User: A tyrosine in one of the target's strands offers its backbone to a nanobody's CDR3 for hydrogen bonding. The target is an archaeal YgiT-type zinc finger domain-containing protein.

Target sequence: MKIGTCPICGGKTKEDVVEIKETLNGELYIIKGVQAEVCLQCGERMYSEDELRKIESVRKNILRRMIKPIEVRQVNVVGI

Starting nanobody: QVQLQESGGGLVQAGGSLRLSCAASGSIGGIIAMGWYRQAPGKEREFVAAISDSGRTVYADSVKGRFTISRDNAKNTVYLQMNSLKPEDTAVYYCAVYLSAYGRTFYWGQGTQVTVSS

This is the structural model for those sequences.
């Protein structure tokens, strides 16, 4: 899937591998290795239908507690 | 599932006009933008025009002043009015829909042929 030009701002896009940060059941997850087309001008990330299906499958497995993290990270939580 | 139905392509003489339509149906939660891309034989697909859910438009430089994009929100339909057509506008025109459902996903139509004879 190659878009080339962003339908929001008219900027150039490029194919990239990105991370998605999700909060699911009060826990933060990072989904790595996601294919996207990214606008170089406005930063909009665009996914193919096939990639979206992979993302949703991962989300479902997280919610069902059927996924083993490849890495666990500590997260700093700070107040104002 | 998203379905895109394109219409309005055809053969036209240079200087003529055509109006393309594309209706989106199915699981189309929130449409962020609709638009048109085109691909001529032996060339990469290129952007033509898009219109956002707020009505903001974006045009490729090659079509500014000649093409007008519009939409009917009630019908989830985008239109491309193509005036002053040139032989270099000859291409397969693809409807594209950018949705907020399913995490900002881009969908393509099957394309409609536009041929501009000199």
């Amino acid at each position: 899937m190659k878009i080339g030009t962003c339908p929001i701002c008219g900027g150039k896009t490029k194919e990239d591998v990105v991370e998605i940060k999700e909060t699911l059941n009060g826990e933060l997850y990072i989904i790595k290795g996601v294919q996207a087309e990214v606008c170089l001008q406005c930063g909009e990330r665009m996914y193919s239908e096939d990639e979206l299906r992979k993302i949703e499958s991962v989300r479902k497995n997280i919610l069902r507690r059927m996924i083993k993290p490849i890495e666990v990270r500590q997260v700093n939580v700070v107040g104002i | 599932q998203v379905q895109l139905q394109e219409s309005g392509g055809g053969l036209v003489q240079a200087g003529g006009s055509l109006r393309l339509s594309c209706a989106a149906s199915g699981s189309i939660g929130g449409i962020i933008a609709m638009g048109w891309y085109r691909q001529a034989p032996g060339k990469e697909r290129e952007f033509v025009a898009a219109i956002s859910d707020s009505g903001r438009t974006v045009y490729a430089d090659s079509v500014k002043g000649r093409f007008t994009i519009s939409r009917d929100n009630a019908k989830n339909t985008v239109y491309l009015q193509m005036n002053s057509l040139k032989p270099e506008d000859t291409a397969v025109y693809y409807c594209a829909v950018y949705l907020s459902a399913y995490g900002r996903t881009f969908y393509w139509g099957q394309g409609t042929q536009v041929t501009v004879s000199s």

How do they meet?

Expert: That tyrosine is Y47, numbering each chain sequentially. CDR3 runs from its strand toward a helix carrying the target's E49 and L52, while CDR2 and the framework cover the target's N-terminal loop around P7. All structures and outcomes here are computed predictions, not experimental measurements.

User: The first trial is R56K in the binder's CDR2, where the arginine has no steady contact. What happens?

Expert: The ranking hardly moves, so R56 stays. Lysine only grazes the target's I8 and C9, and probably neither side chain contributes much.

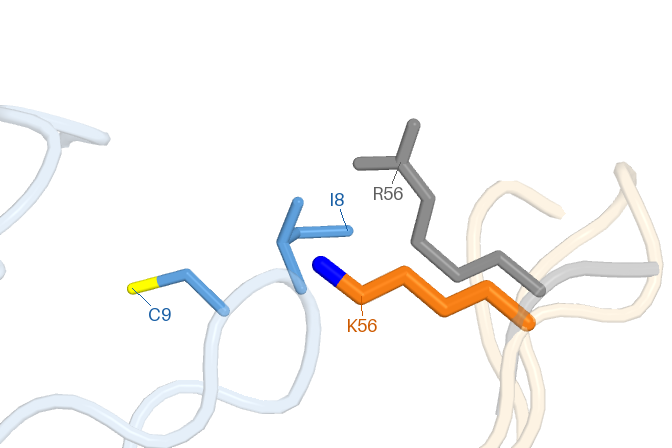
R56K beside the target's I8 and C9, with the old side chain gray, the new one orange and target residues blue. Dashes in these pictures mark polar contacts in a single prediction; the discussion ignores those that don't recur across predictions.

User: What about V58N? This CDR2 valine rests on the target's C9.

Expert: It ranks worse and is dropped. No reliable pose emerges, so a cost from losing nonpolar contact in this design is only a guess.

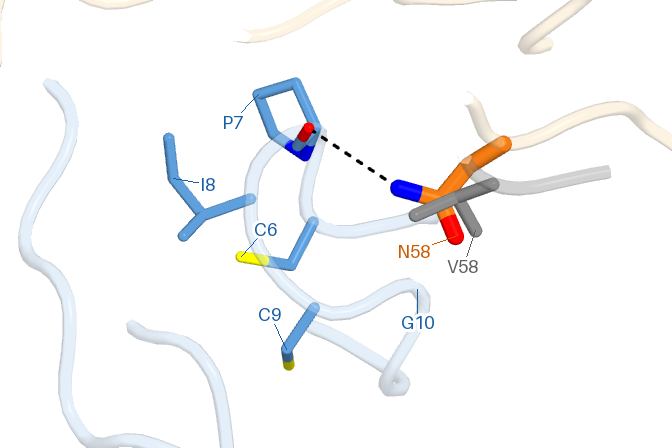
V58N with the target's C6 through G10.

User: Next is Y98L in CDR3. The tyrosine packs against the target's P7, I8, E44 and M46, and hydrogen-bonds to its E44 and R45 backbone.

Expert: This is predicted to stabilize the complex greatly, and it becomes the best design so far. Leucine gives up the hydrogen bonds but keeps P7, I8 and M46. That nonpolar patch seems to suit a compact aliphatic side chain better than a large ring.

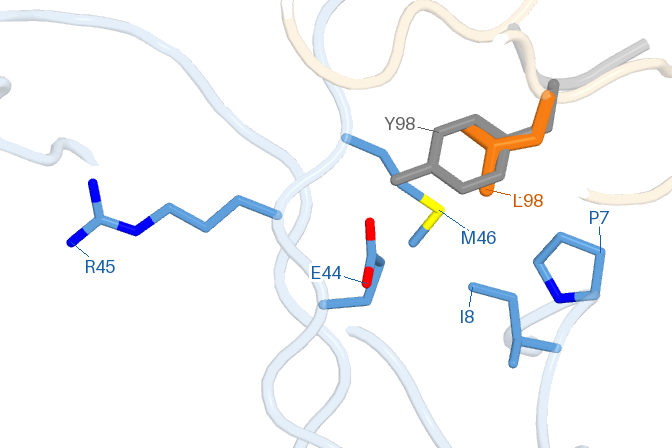
Y98L among the target's P7, I8, E44, R45 and M46.

User: With L98 in place, how does R104K fare? The arginine forms a salt bridge with the target's E44 and a backbone hydrogen bond with its Y47.

Expert: About the same, and R104 remains. Lysine preserves both interactions, suggesting that either positive side chain serves.

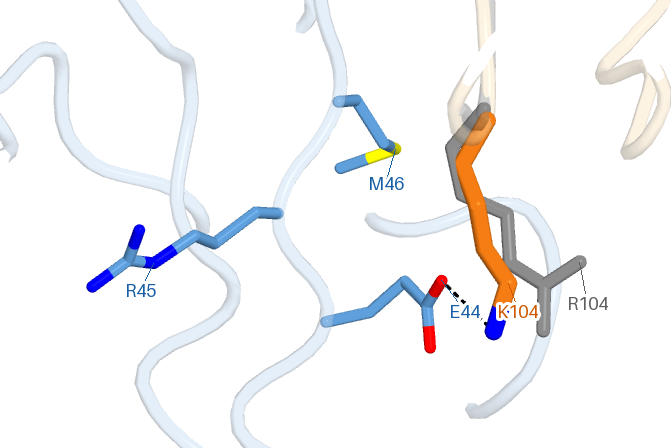
R104K near the target's E44, R45 and M46.

User: And T105E+F106Y? The threonine touches the target's L52. The phenylalanine covers its M1, I3, P7 and M46 and pairs with the Y47 backbone.

Expert: The pair ranks far worse and is discarded, with no trustworthy pose. Glutamate may be unwelcome near the target's nonpolar L52 and acidic E49, but the substitutions cannot be separated.

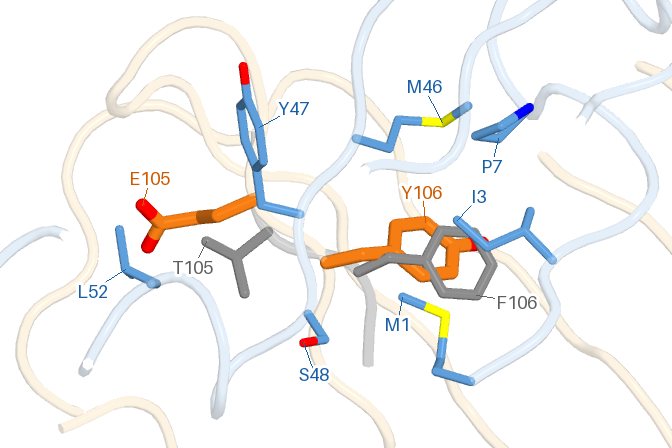
T105E+F106Y with target residues including I3, M46 and L52.

User: What if V58N, replacing the valine against the target's C9, is tried on the L98 design?

Expert: This time the ranking is essentially level, and valine stays. Asparagine hydrogen-bonds to the target's I8 backbone and touches G10. Its effect apparently depends on the rest of the interface.

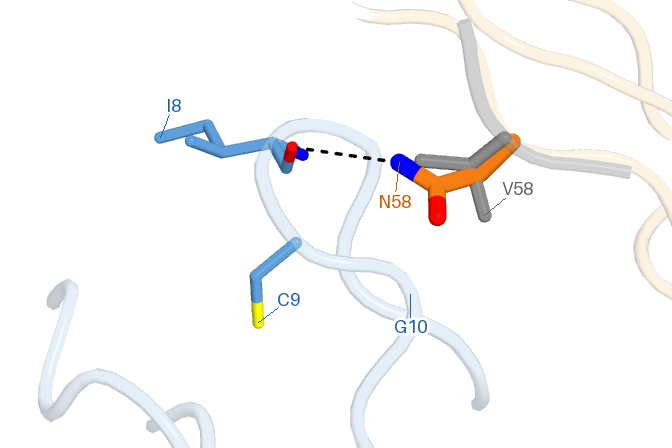
V58N beside the target's I8, C9 and G10.

User: Then V58W+F106M, changing that same valine and the phenylalanine over the target's M1, I3, P7 and M46?

Expert: These are predicted to destabilize the complex and are not kept. Tryptophan spreads across the target's I8, C9 and G10, bonding to the I8 backbone, while methionine loses M1 and M46. The binder's L98 also leaves P7. Looser CDR3 packing may outweigh the added contacts.

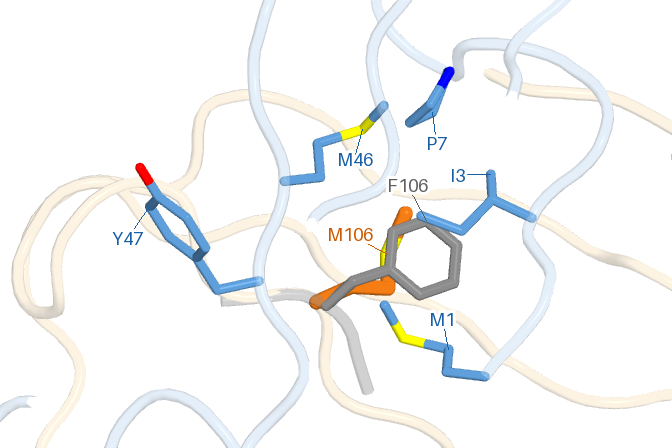
F106M with the target's M1, I3, P7, M46 and Y47.

User: How about Y102L, where the CDR3 tyrosine leans on the target's L52?

Expert: It makes no real difference, so Y102 stays. Leucine reaches the target's L52 and E56, implying that a ring is dispensable in this design.

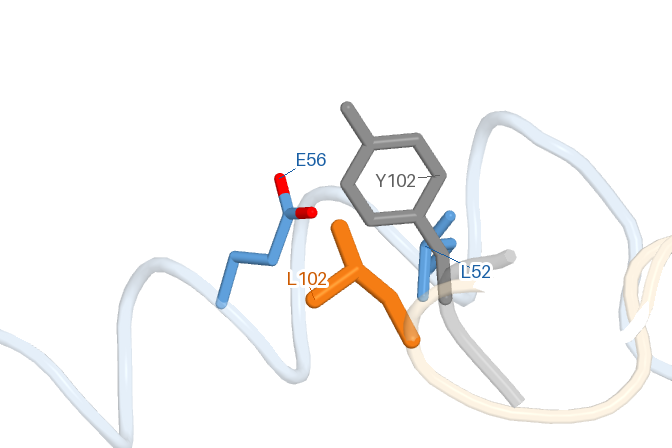
Y102L beside the target's L52 and E56.

User: Now L98F+F106Y. The leucine contacts the target's P7, I8 and M46, and the phenylalanine its M1, I3, P7 and M46.

Expert: The variant ranks worse and is set aside. F98 trades the target's I8 for I3, while Y106 leaves M1 and P7 and shifts toward Y47 and S48. The binder's I32 loses I8 too. Two enlarged side chains may crowd this patch, though neither can be blamed alone.

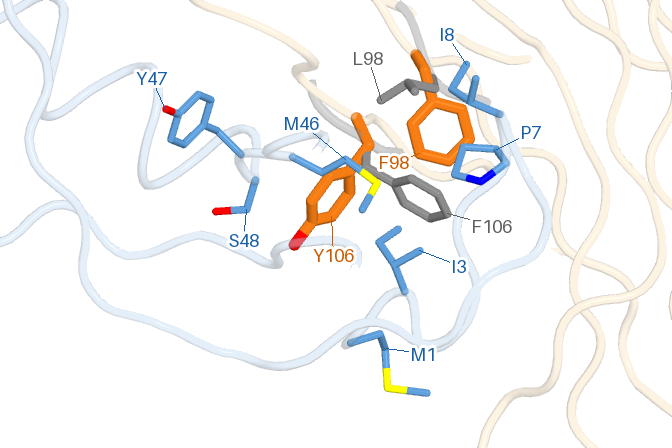
L98F+F106Y with target residues including I3, P7, I8 and M46.

User: The binder's Y107 lies against the target's E49. What does Y107W do?

Expert: It leaves the ranking much as it was and is not adopted. Tryptophan still rests on E49, so the extra ring area seems to offer little.

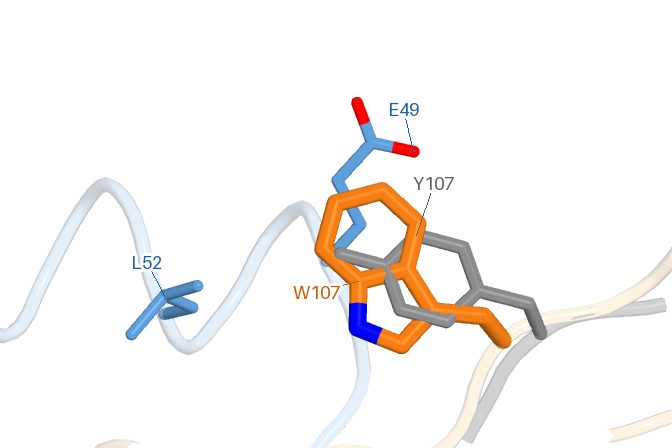
Y107W near the target's E49 and L52.

User: And Y107F, at that same contact with the target's E49?

Expert: Again there is no clear change, and tyrosine stays. Phenylalanine holds the contact, so the hydroxyl looks unnecessary.

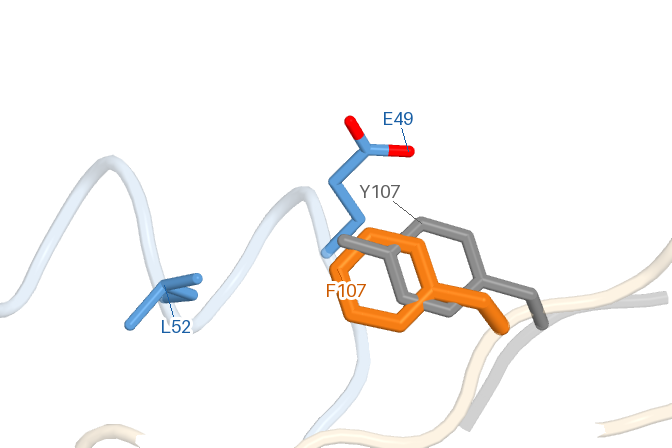
Y107F near the target's E49 and L52.

User: Consider A50L+G103A. The CDR2 alanine sits on the target's P7, and the CDR3 glycine just brushes its R45 and Y47.

Expert: A large destabilization is predicted, and both are dropped. The pose is too uncertain to read. Leucine might not fit against P7, but this trial doesn't isolate it.

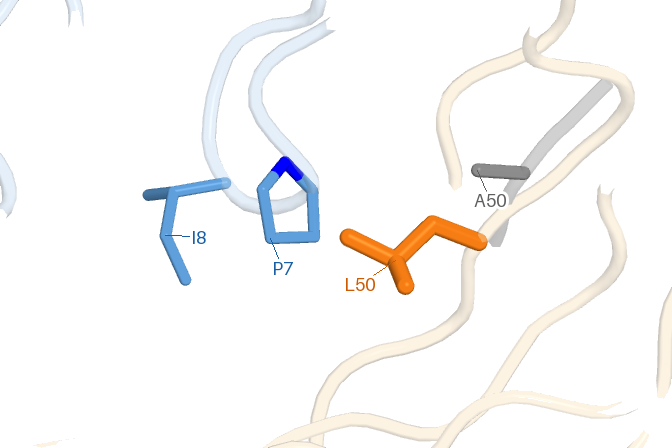
A50L beside the target's P7 and I8.

User: What of L98N+Y102W+R104Y? The old residues contact the target's P7, I8 and M46, its L52, and its E44 and Y47 backbone, respectively.

Expert: This ranks far worse, yields no dependable pose and goes no further. Making position 98 polar and removing the charge that pairs with the target's E44 are both plausible costs.

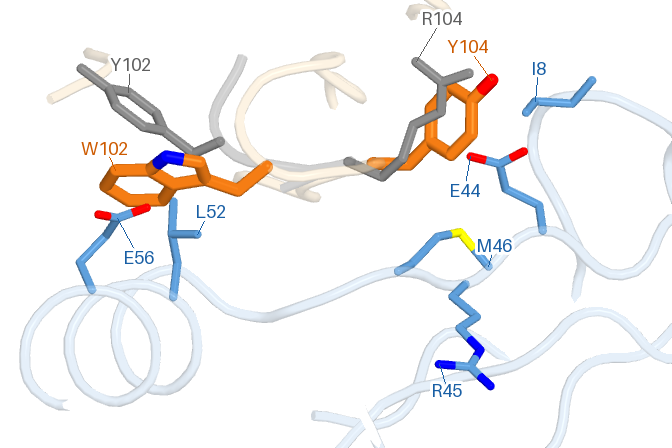
Y102W and R104Y laid onto the earlier design's pose, with target residues including E44 and L52.

User: Next, F106Y+Y107R alters the phenylalanine on the target's I3 patch and the tyrosine on its E49.

Expert: The result is roughly a tie, and neither is kept. Y106 hydrogen-bonds to the target's E37 and M1 backbone but leaves P7, while R107 forms a salt bridge with E49. Tyrosine can evidently be accommodated at 106, although gains and losses could be cancelling.

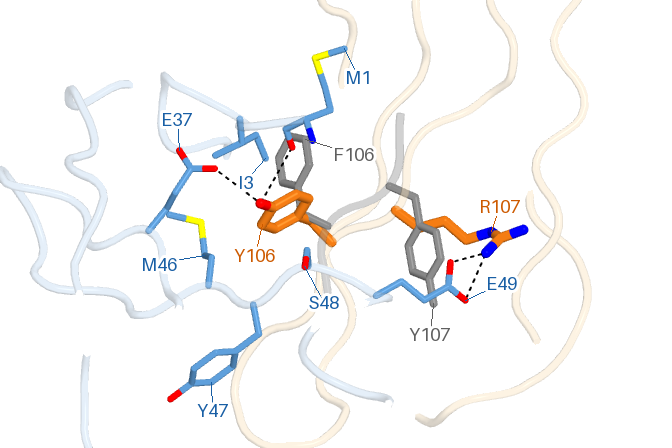
F106Y+Y107R with target residues including M1, E37 and E49.

User: And A50P+R56F+T105I? The alanine touches the target's P7, the arginine skims I8 and C9, and the threonine meets L52.

Expert: It ranks far below the best design so far and is rejected. Without a credible pose, contacts explain nothing. Proline could disrupt the binder's strand at position 50, but that is speculation.

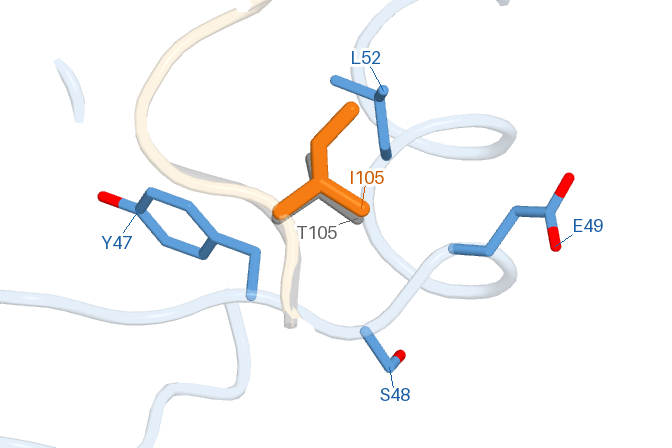
T105I near the target's Y47, S48, E49 and L52.

User: What about Y102F+Y107F, on the tyrosines touching the target's L52 and E49?

Expert: The ranking holds steady, and both tyrosines remain. The phenylalanines keep those contacts, so neither hydroxyl appears important in this design.

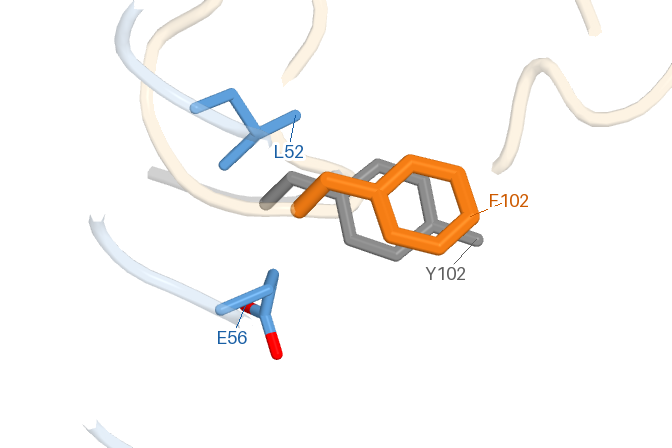
Y102F beside the target's L52 and E56.

User: Then comes G103L+T105V. The glycine scarcely reaches the target's R45 and Y47, and the threonine contacts its L52.

Expert: Together they are predicted to stabilize the complex, making this the best design so far. L103 packs against the target's I20, Y47 and L52, V105 keeps L52, and the binder's Y102 gains a hydrogen bond to the target's E22. Covering more nonpolar surface is a likely reason, though the credit cannot be divided.

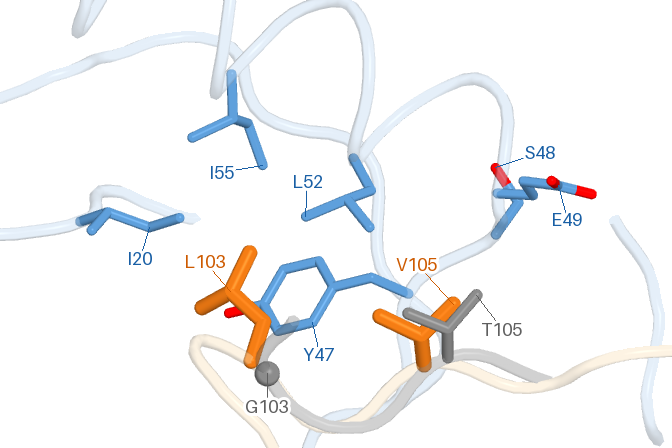
G103L+T105V with target residues including I20, Y47 and L52.

User: Building on that, what does S52T+V58N+F106L do? The CDR2 serine has no stable contact, the valine touches the target's C9 and G10, and the phenylalanine its M1, I3 and P7.

Expert: It ranks better, and all three are carried forward. T52 reaches the target's I8, and N58 retains G10. L106 keeps M1, I3 and the Y47 backbone bond, while the binder's V105 adds the target's Y47 and E49. Both L98 and L106 lose P7. CDR3 may settle better toward the helix, but no substitution is shown to be responsible.

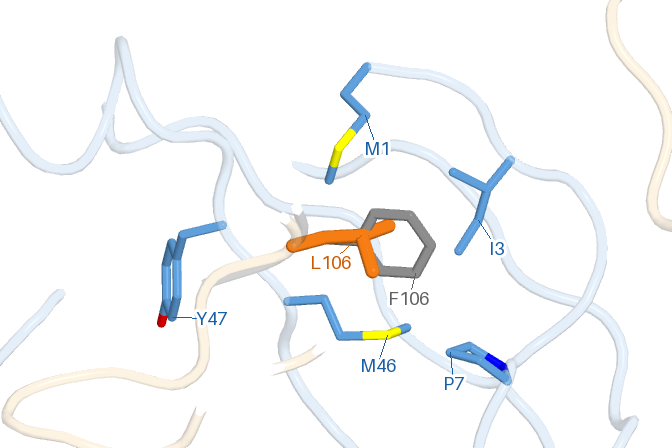
F106L with the target's M1, I3, P7, M46 and Y47.

User: And A33T+L103Y? The CDR1 alanine rests on the target's P7, and the leucine on its I20, Y47 and I55.

Expert: The pair is predicted to destabilize the complex severely and is not kept. T33 still touches P7, and Y103 adds the target's L52, R59 and a hydrogen bond to E22. However, the binder's Y102 loses I55 and its bond to R59, and the binder's I32 loses I8. Either larger side chain may displace its neighbors.

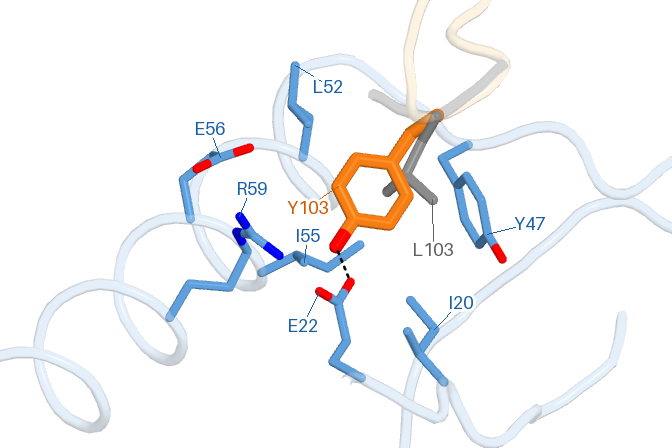
L103Y with target residues including I20, E22, Y47, I55 and R59.

User: Which design is best overall, and what does this target want?

Expert: The best carries S52T+V58N+Y98L+G103L+T105V+F106L. It ranks far better than the start, with a confidently predicted interface.

Final nanobody: QVQLQESGGGLVQAGGSLRLSCAASGSIGGIIAMGWYRQAPGKEREFVAAITDSGRTNYADSVKGRFTISRDNAKNTVYLQMNSLKPEDTAVYYCAVLLSAYLRVLYWGQGTQVTVSS

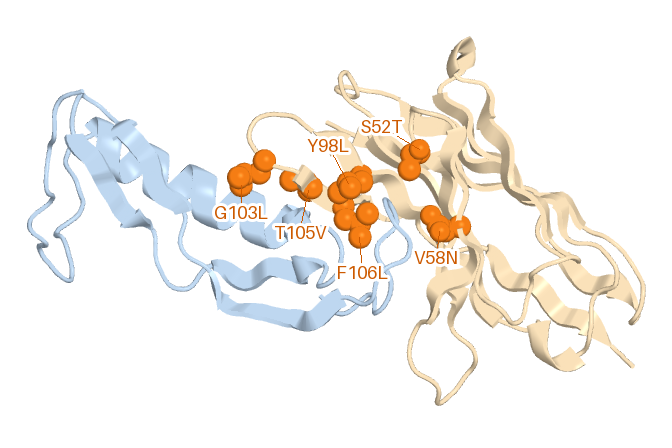
The final complex, with the target pale blue, the binder pale orange and side chains that differ from the start as orange spheres.

The predictions favor a CDR3 whose backbone pairs with the target's Y47 through binder positions 104 and 106, surrounded by moderately sized aliphatic side chains. The clearest preference is leucine at 98, against the target's I8 and M46. Favored in combination are L103 on the target's I20, Y47 and I55, V105 on its L52, and L106 on its M1 and I3.

Around these, the modelled interface keeps a positive residue at binder position 104 for the target's E44, and the binder's Y102 bonds to the target's E22 and R59. In the framework, Y37 and F47 meet the target's I3 and T5, and E44 pairs with its K2. Binder position 107 tolerates several side chains.

The predictions argue against a bulky ring or polar residue at binder position 98, acid at 105, tyrosine at 103, and enlarging the alanines at 33 and 50 that face the target's P7, though most of these warnings come from combined substitutions. Extra contacts or hydrogen bonds alone do not ensure a better ranking.